# Designing a minibinder against a HicB family antitoxin

The target is a type II toxin-antitoxin system HicB family antitoxin from a Chloroflexota bacterium, possibly a single domain of it. The site spans a helix, which mixes acidic and hydrophobic side chains, and the neighbouring strands.

Target sequence: MNPQHYSMLIQWDDEDNIYIVSIPELKLKTHGKTYDEAVKNALEVIELWLEVATSDGRPIPPPQKYVA

Starting minibinder, 94 residues: SLKEIIELLTELLELIESGRNDVYFFRAIFKILKLVKSLSGEDKEIKNMVKSLLKIMIDYIEKNPDGEFDEEFEEKVEEAIEEIEEKIEEALEN

Predicted structure:
């Protein structure tokens, strides 16, 4: 399972001056103070979630594919 | 470290008590997961207790994406956190 294949929606939050990353396939969110940090945190979150889901025998939603 | 896990569990409890279900809550959960992954085998009982707590929290969030935590969930998480903190304190005394 490749964490980099999951979708990310990255949005700026004026209230806290942070970037929020949403990962729709997994219903996860995270954040970072810079764009690069937010993406890095998102990849870590995906990887850890996949490990927990595998350990628990939970189904893993597949990454969404680009459709032209 | 076990000490960092206590700090993050305390932060998580404060977020739950405030009623926030925002990105800070998710980040705290996943910081704890990262620390649990780095624990050695001698802390196996603590590691399992933390994993069980985090599974409960993730399951609840998946069922309640709008983020209001009910009283039963808050009590269950608080109780689990207190048990984990007691276990960590025992481990640190040895």
């Amino acid at each position: 399972m490749n964490p980099q294949h999951y979708s990310m929606l990255i949005q700026w939050d004026d209230e806290d001056n942070i970037y929020i990353v949403s990962i729709p396939e997994l219903k996860l969110k995270t954040h970072g103070k810079t764009y690069d940090e937010a993406v890095k945190n998102a990849l870590e979150v995906i990887e850890l979630w996949l490990e927990v889901a595998t350990s628990d025998g939970r189904p893993i939603p597949p990454p969404q594919k680009y459709v032209a | 470290s076990l000490k960092e896990i206590i700090e993050l569990l305390t932060e998580l409890l404060e977020l739950i008590e405030s009623g926030r279900n925002d990105v800070y809550f998710f980040r705290a959960i996943f910081k704890i997961l990262k620390l649990v992954k780095s624990l050695s085998g001698e802390d196996k009982e603590i590691k399992n207790m933390v994993k069980s707590l985090l599974k409960i929290m993730i399951d609840y969030i998946e069922k309640n994406p709008d983020g209001e935590f009910d009283e039963e969930f808050e009590e269950k998480v608080e109780e689990a956190i207190e048990e984990i903190e007691e276990k960590i304190e025992e481990a640190l005394e040895n």

All structures and binding outcomes here come from computation, and none is measured. Each step edits the working design, meaning the best one so far.

## Step 1: F30M and K34R

Problem: The starting binder cannot be placed reliably on the target, so its contacts are unknown. What do F30M and K34R, in its second helix, achieve?

Solution: Predicted affinity is about the same. Placement stays uncertain, and neither edit is kept.

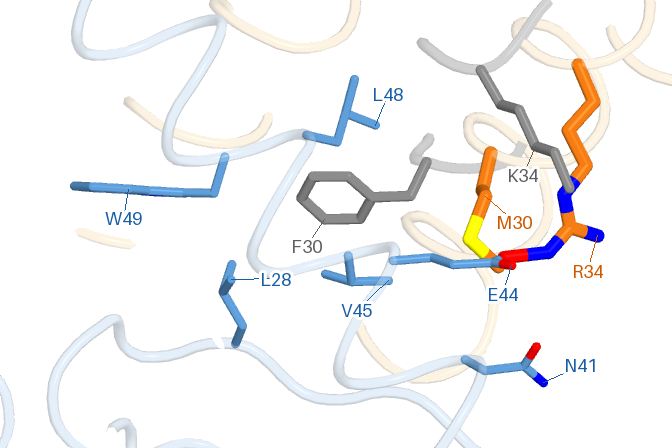
F30M and K34R, with old side chains gray, new ones orange, and target residues including E44, V45 and L48 blue. These views use one predicted model apiece and draw its polar contacts as dashes; the text follows the consensus of the predictions, so the two can differ.

## Step 2: L33M

Problem: L33M puts a more flexible hydrophobic side chain on the same helix. Does it matter?

Solution: The prediction hardly moves, and no dependable contacts emerge. The binder keeps L33.

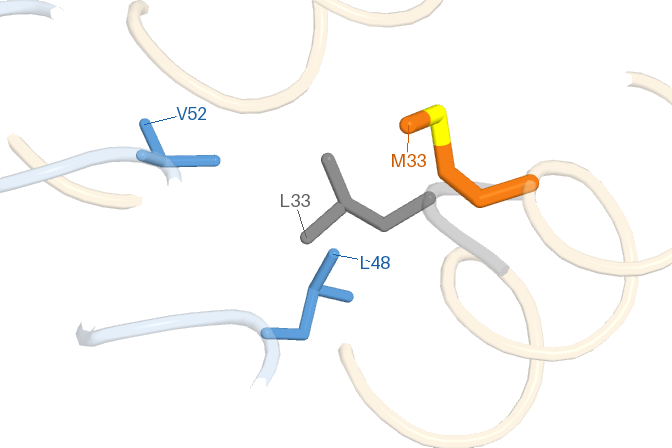
L33M with target L48 and V52.

## Step 3: E62A

Problem: E62A removes a negative charge, with no known partner, from the binder's third helix. What follows?

Solution: The design is predicted to bind about as before. Its position remains unresolved, and the edit is dropped.

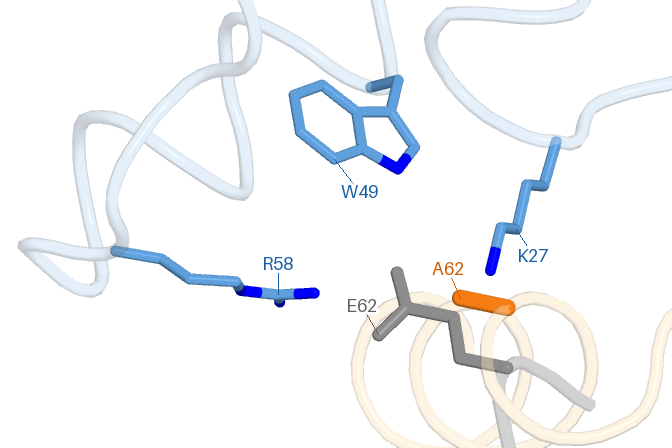
E62A with target K27, W49 and R58.

## Step 4: K55E

Problem: What about K55E, which reverses a charge on that third helix?

Solution: Predicted binding is essentially unchanged, with no trustworthy interface to interpret. Binder K55 stays.

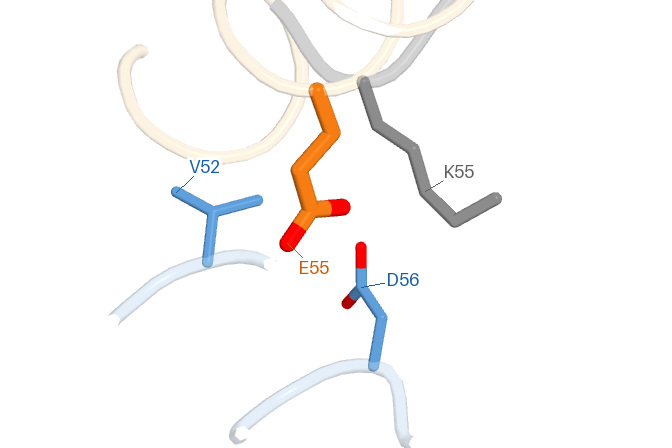
K55E with target V52 and D56.

## Step 5: K34R and K55V

Problem: K34R preserves one positive charge, while K55V trades another for a small hydrophobic group. How does the pair fare?

Solution: Predicted affinity holds level, and the binder still has no settled position. Neither edit is retained.

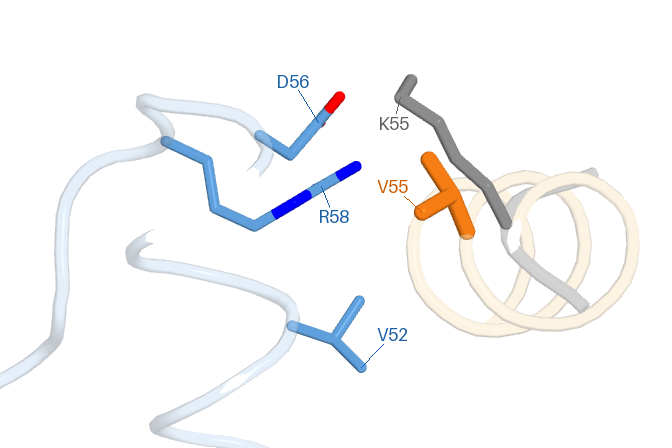
K55V with target V52, D56 and R58.

## Step 6: I58F

Problem: I58F replaces a branched third-helix side chain, whose contacts are unknown, with an aromatic ring. What happens?

Solution: The binder is predicted to bind better, and this becomes the working design. Its F58 rests against target W49. The broad ring probably gives that tryptophan enough surface to anchor a defined arrangement.

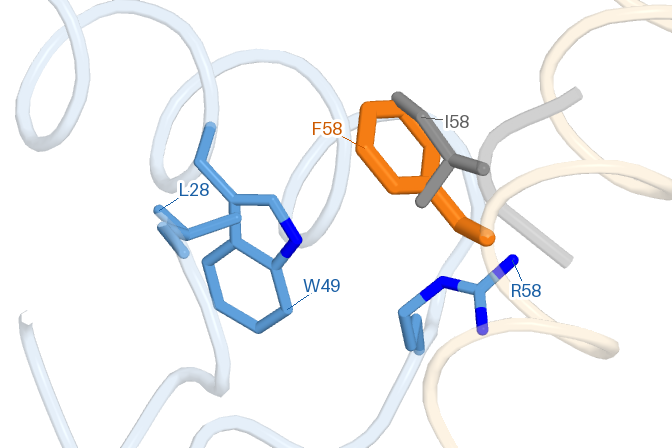
I58F with target L28, W49 and R58.

## Step 7: K37R

Problem: Binder K37, on the second helix, lies against target L48 and forms a salt bridge with E51. Does K37R change anything?

Solution: Predicted affinity increases, so the edit is kept. R37 retains both contacts and adds a bridge to target E47, plausibly because arginine's wide charged group can span two acids. Elsewhere, binder K51 gains a hydrogen bond to target S55 and a bridge to D56, while binder Y24 loses its hydrogen bond to target D16.

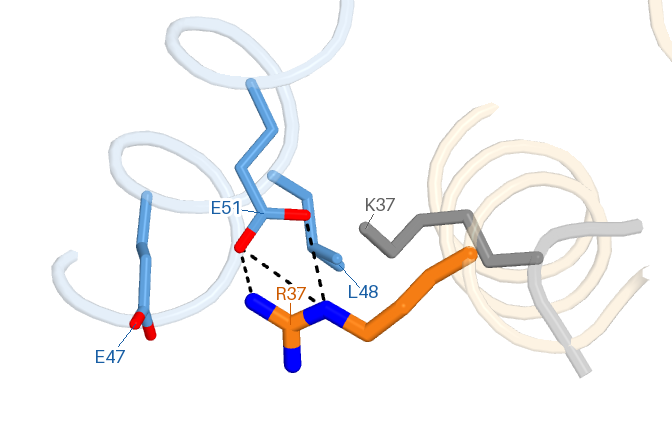
K37R with target E47, L48 and E51.

## Step 8: K34I and K51R

Problem: Binder K34 grazes target E44 and L48, while K51, on the binder's third helix, engages target S55 and D56. What do K34I and K51R do?

Solution: The pair is predicted to bind worse and is discarded. I34 settles against target L48, but R51 finds no stable partner. Losing those polar links may outweigh the added packing, though neither edit is isolated.

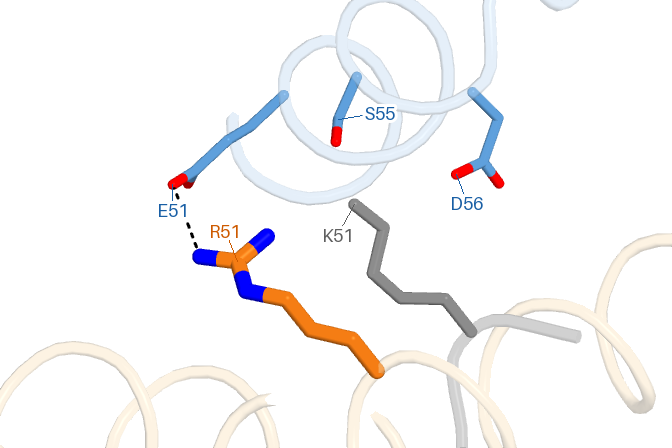
K51R with target E51, S55 and D56.

## Step 9: F58Y

Problem: Binder F58 sits against target W49. What comes of adding a hydroxyl through F58Y?

Solution: Predicted affinity decreases, and F58 stays. Y58 touches target L28 as well as W49, but binder F30 loses contact with target N41 and E44, and binder K51 with target S55. Accommodating the hydroxyl may shift the binder.

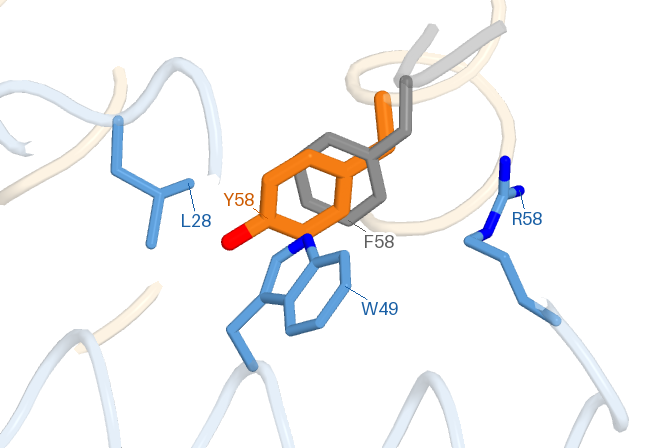
F58Y with target L28, W49 and R58.

## Step 10: K34N

Problem: Binder K34 only brushes target E44 and L48. Does K34N, shorter and neutral, make a difference?

Solution: It is predicted to bind worse and is dropped. N34 just reaches target L48, and binder K51 loses its bridge to target D56. Local contacts explain little, although positive charge may suit this acidic neighbourhood.

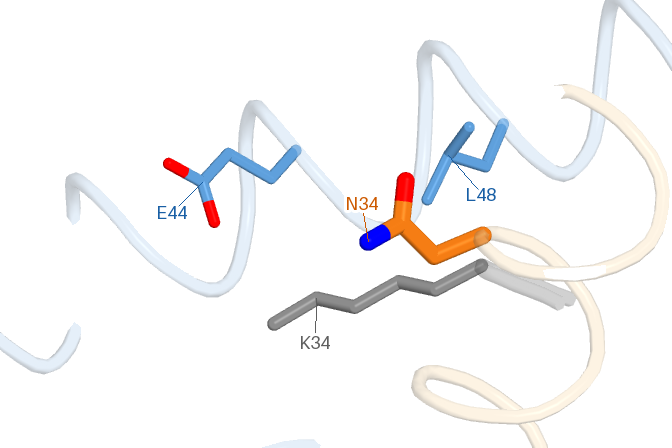
K34N with target E44 and L48.

## Step 11: F26Y and R27D

Problem: On the binder's second helix, F26 covers target L28 and K29, and R27 skims target H31. How do F26Y and R27D fare together?

Solution: Predicted affinity increases, and both carry forward. Their own contacts are much the same, but binder L33 now meets target W49, and binder Y24 regains target D16. A subtle repositioning may be responsible, and neither edit can take sole credit.

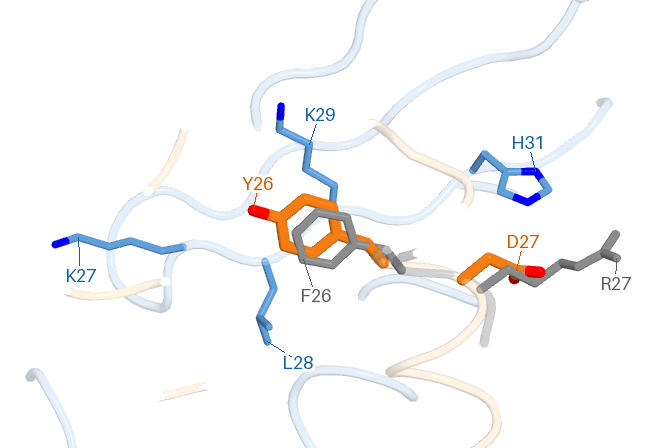
F26Y and R27D with target K27, L28, K29 and H31.

## Step 12: F30R

Problem: Binder F30 lies across N41, E44, V45 and L48 of the target helix. What is the effect of F30R?

Solution: This design is predicted to bind worse, so F30 remains. Binder R30 and K34 both bridge to target E44, but of the ring's packing only that with V45 survives. The new charge pairs apparently cannot replace it.

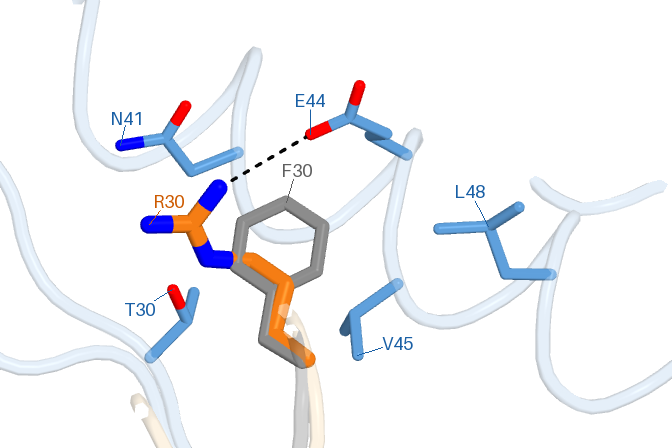
F30R with target N41, E44, V45 and L48.

## Step 13: E62L

Problem: Binder E62 has a backbone hydrogen bond with target K27 and a salt bridge with target R58. What does the hydrophobic edit E62L bring?

Solution: Predicted affinity decreases sharply, and the edit is rejected. L62 leans on target K27 but makes neither polar link. Despite small gains elsewhere, binder L33, V36 and K51 lose contacts with target W49, V52 and D56 respectively. The acid probably steadies the interface, a role step 3 could not reveal without a settled placement.

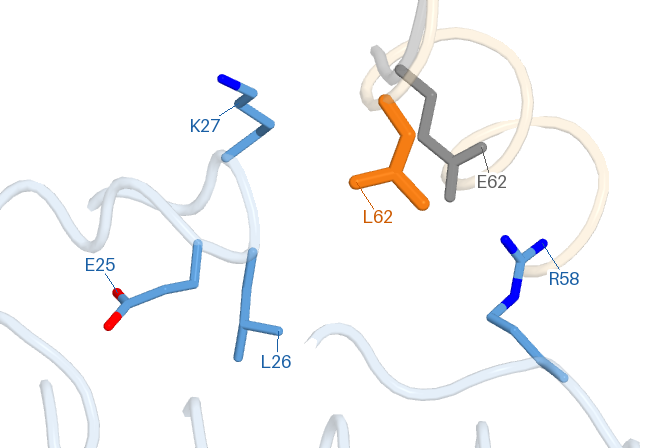
E62L with target K27 and R58.

## Step 14: V23M and I61L

Problem: Binder V23, on the second helix, contacts target I20, T30 and H31, while I61, on the third, meets target K27. What results from V23M and I61L?

Solution: The binder is predicted to bind better, and both edits join the working design. M23 adds target K29 to valine's contacts. L61 only grazes target K27, which binder P65 now contacts, and binder Y24 leaves target D16. Methionine's reach across the strands may help, but the edits are not tested separately.

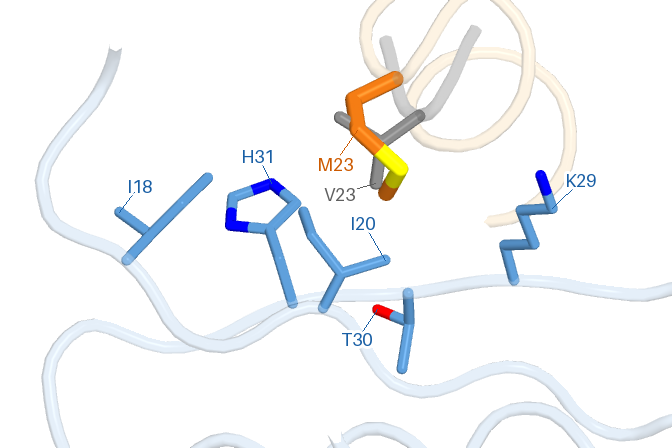
V23M with target I20, K29, T30 and H31.

## Step 15: F30L

Problem: Binder F30 still spans target N41, E44, V45 and L48. How does F30L, smaller but also hydrophobic, compare?

Solution: Predicted affinity decreases, so the edit is set aside. L30 retains only target V45, although binder K34 and D66 gain bridges to target E44 and K29 respectively. The ring's breadth seems to matter beyond hydrophobicity alone.

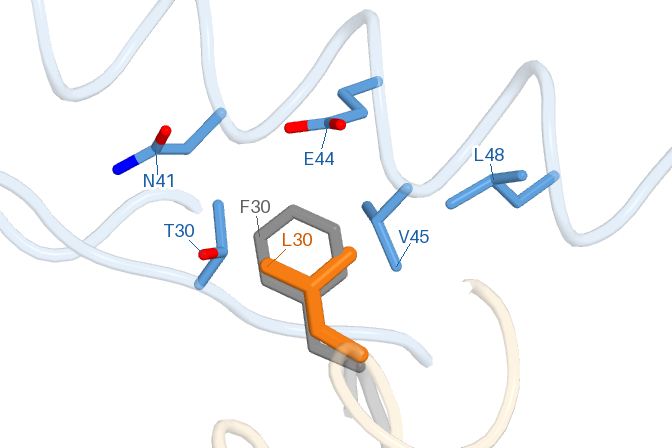
F30L with target N41, E44, V45 and L48.

## Step 16: M23Q and F30E

Problem: Binder M23 covers target I20, K29, T30 and H31, and binder F30 lies on the target helix. What if M23Q and F30E make both polar?

Solution: The result is predicted to bind worse, and neither is kept. Q23 hydrogen-bonds to target D16 and touches I18 and H31. E30 keeps only the packing with target V45 and sits near the negative E44. Lost packing and repulsion are likely costs, though each edit's share is unknown.

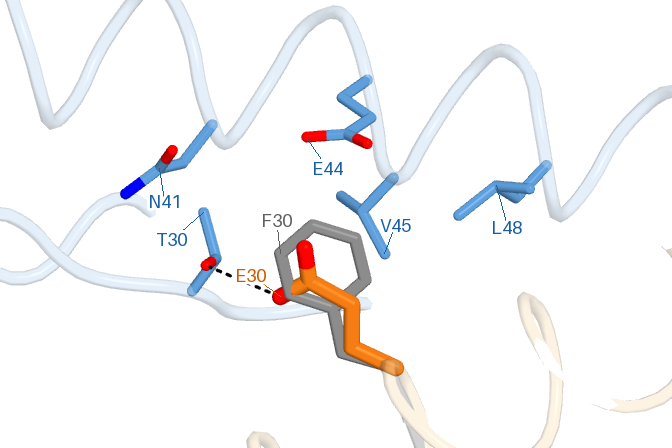
F30E with target N41, E44, V45 and L48.

## Step 17: F58Y and E62Q

Problem: Binder F58 contacts target W49 and R58, and binder E62 bridges to that same arginine. What follows from F58Y with E62Q?

Solution: Predicted affinity decreases, leaving the working design in place. Y58 meets target L26, L28 and W49, while Q62 hydrogen-bonds to the target's L26 backbone and touches K27. Both let go of target R58, a plausible cost, though F58Y alone is already unfavorable in step 9.

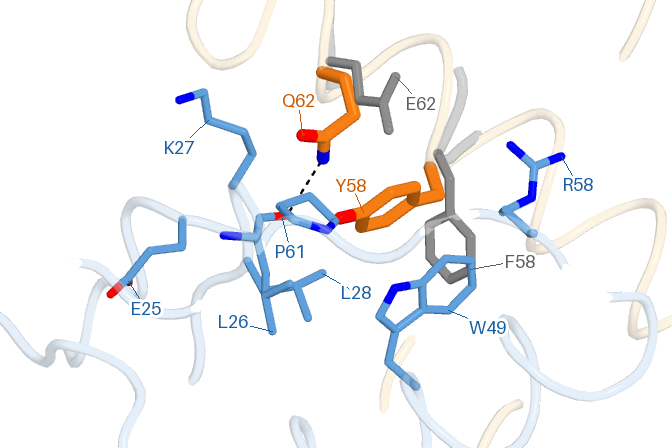
F58Y and E62Q with target L26, K27, L28, W49 and R58.

## The final design and what the target wants

The best design comes from step 14. It carries V23M, F26Y, R27D, K37R, I58F and I61L, and is predicted to bind far better than the start, with a confidently modelled interface.

Final sequence: SLKEIIELLTELLELIESGRNDMYFYDAIFKILKLVRSLSGEDKEIKNMVKSLLKIMFDYLEKNPDGEFDEEFEEKVEEAIEEIEEKIEEALEN

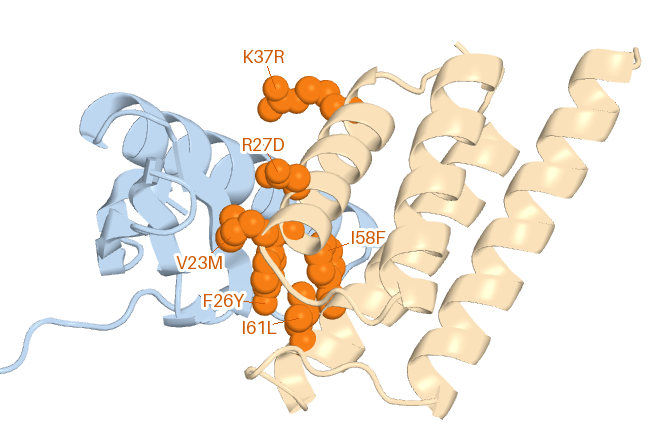
The final complex, with the target pale blue, the binder pale orange, and side chains that differ from the start as orange spheres.

The predictions favor a hydrophobic centre built on two binder phenylalanines: F30 across target N41, E44, V45 and L48, and F58 against target W49 and R58. Binder L33, V36 and L54 fill in around target V52. Over the target's strands, the favored binder has M23, Y26 and D27, the last hydrogen-bonded to target H31, although each arrives in a paired edit.

Around this centre, the predictions favor complementary charges: binder R37 for target E47 and E51, binder K51 for target D56 and neighbouring S55, and binder D59 and E62 for target R58. They also prefer lysine to asparagine at binder position 34. They disfavor a smaller or charged side chain at binder position 30, tyrosine at 58 and, most strongly, leucine in place of the acid at 62.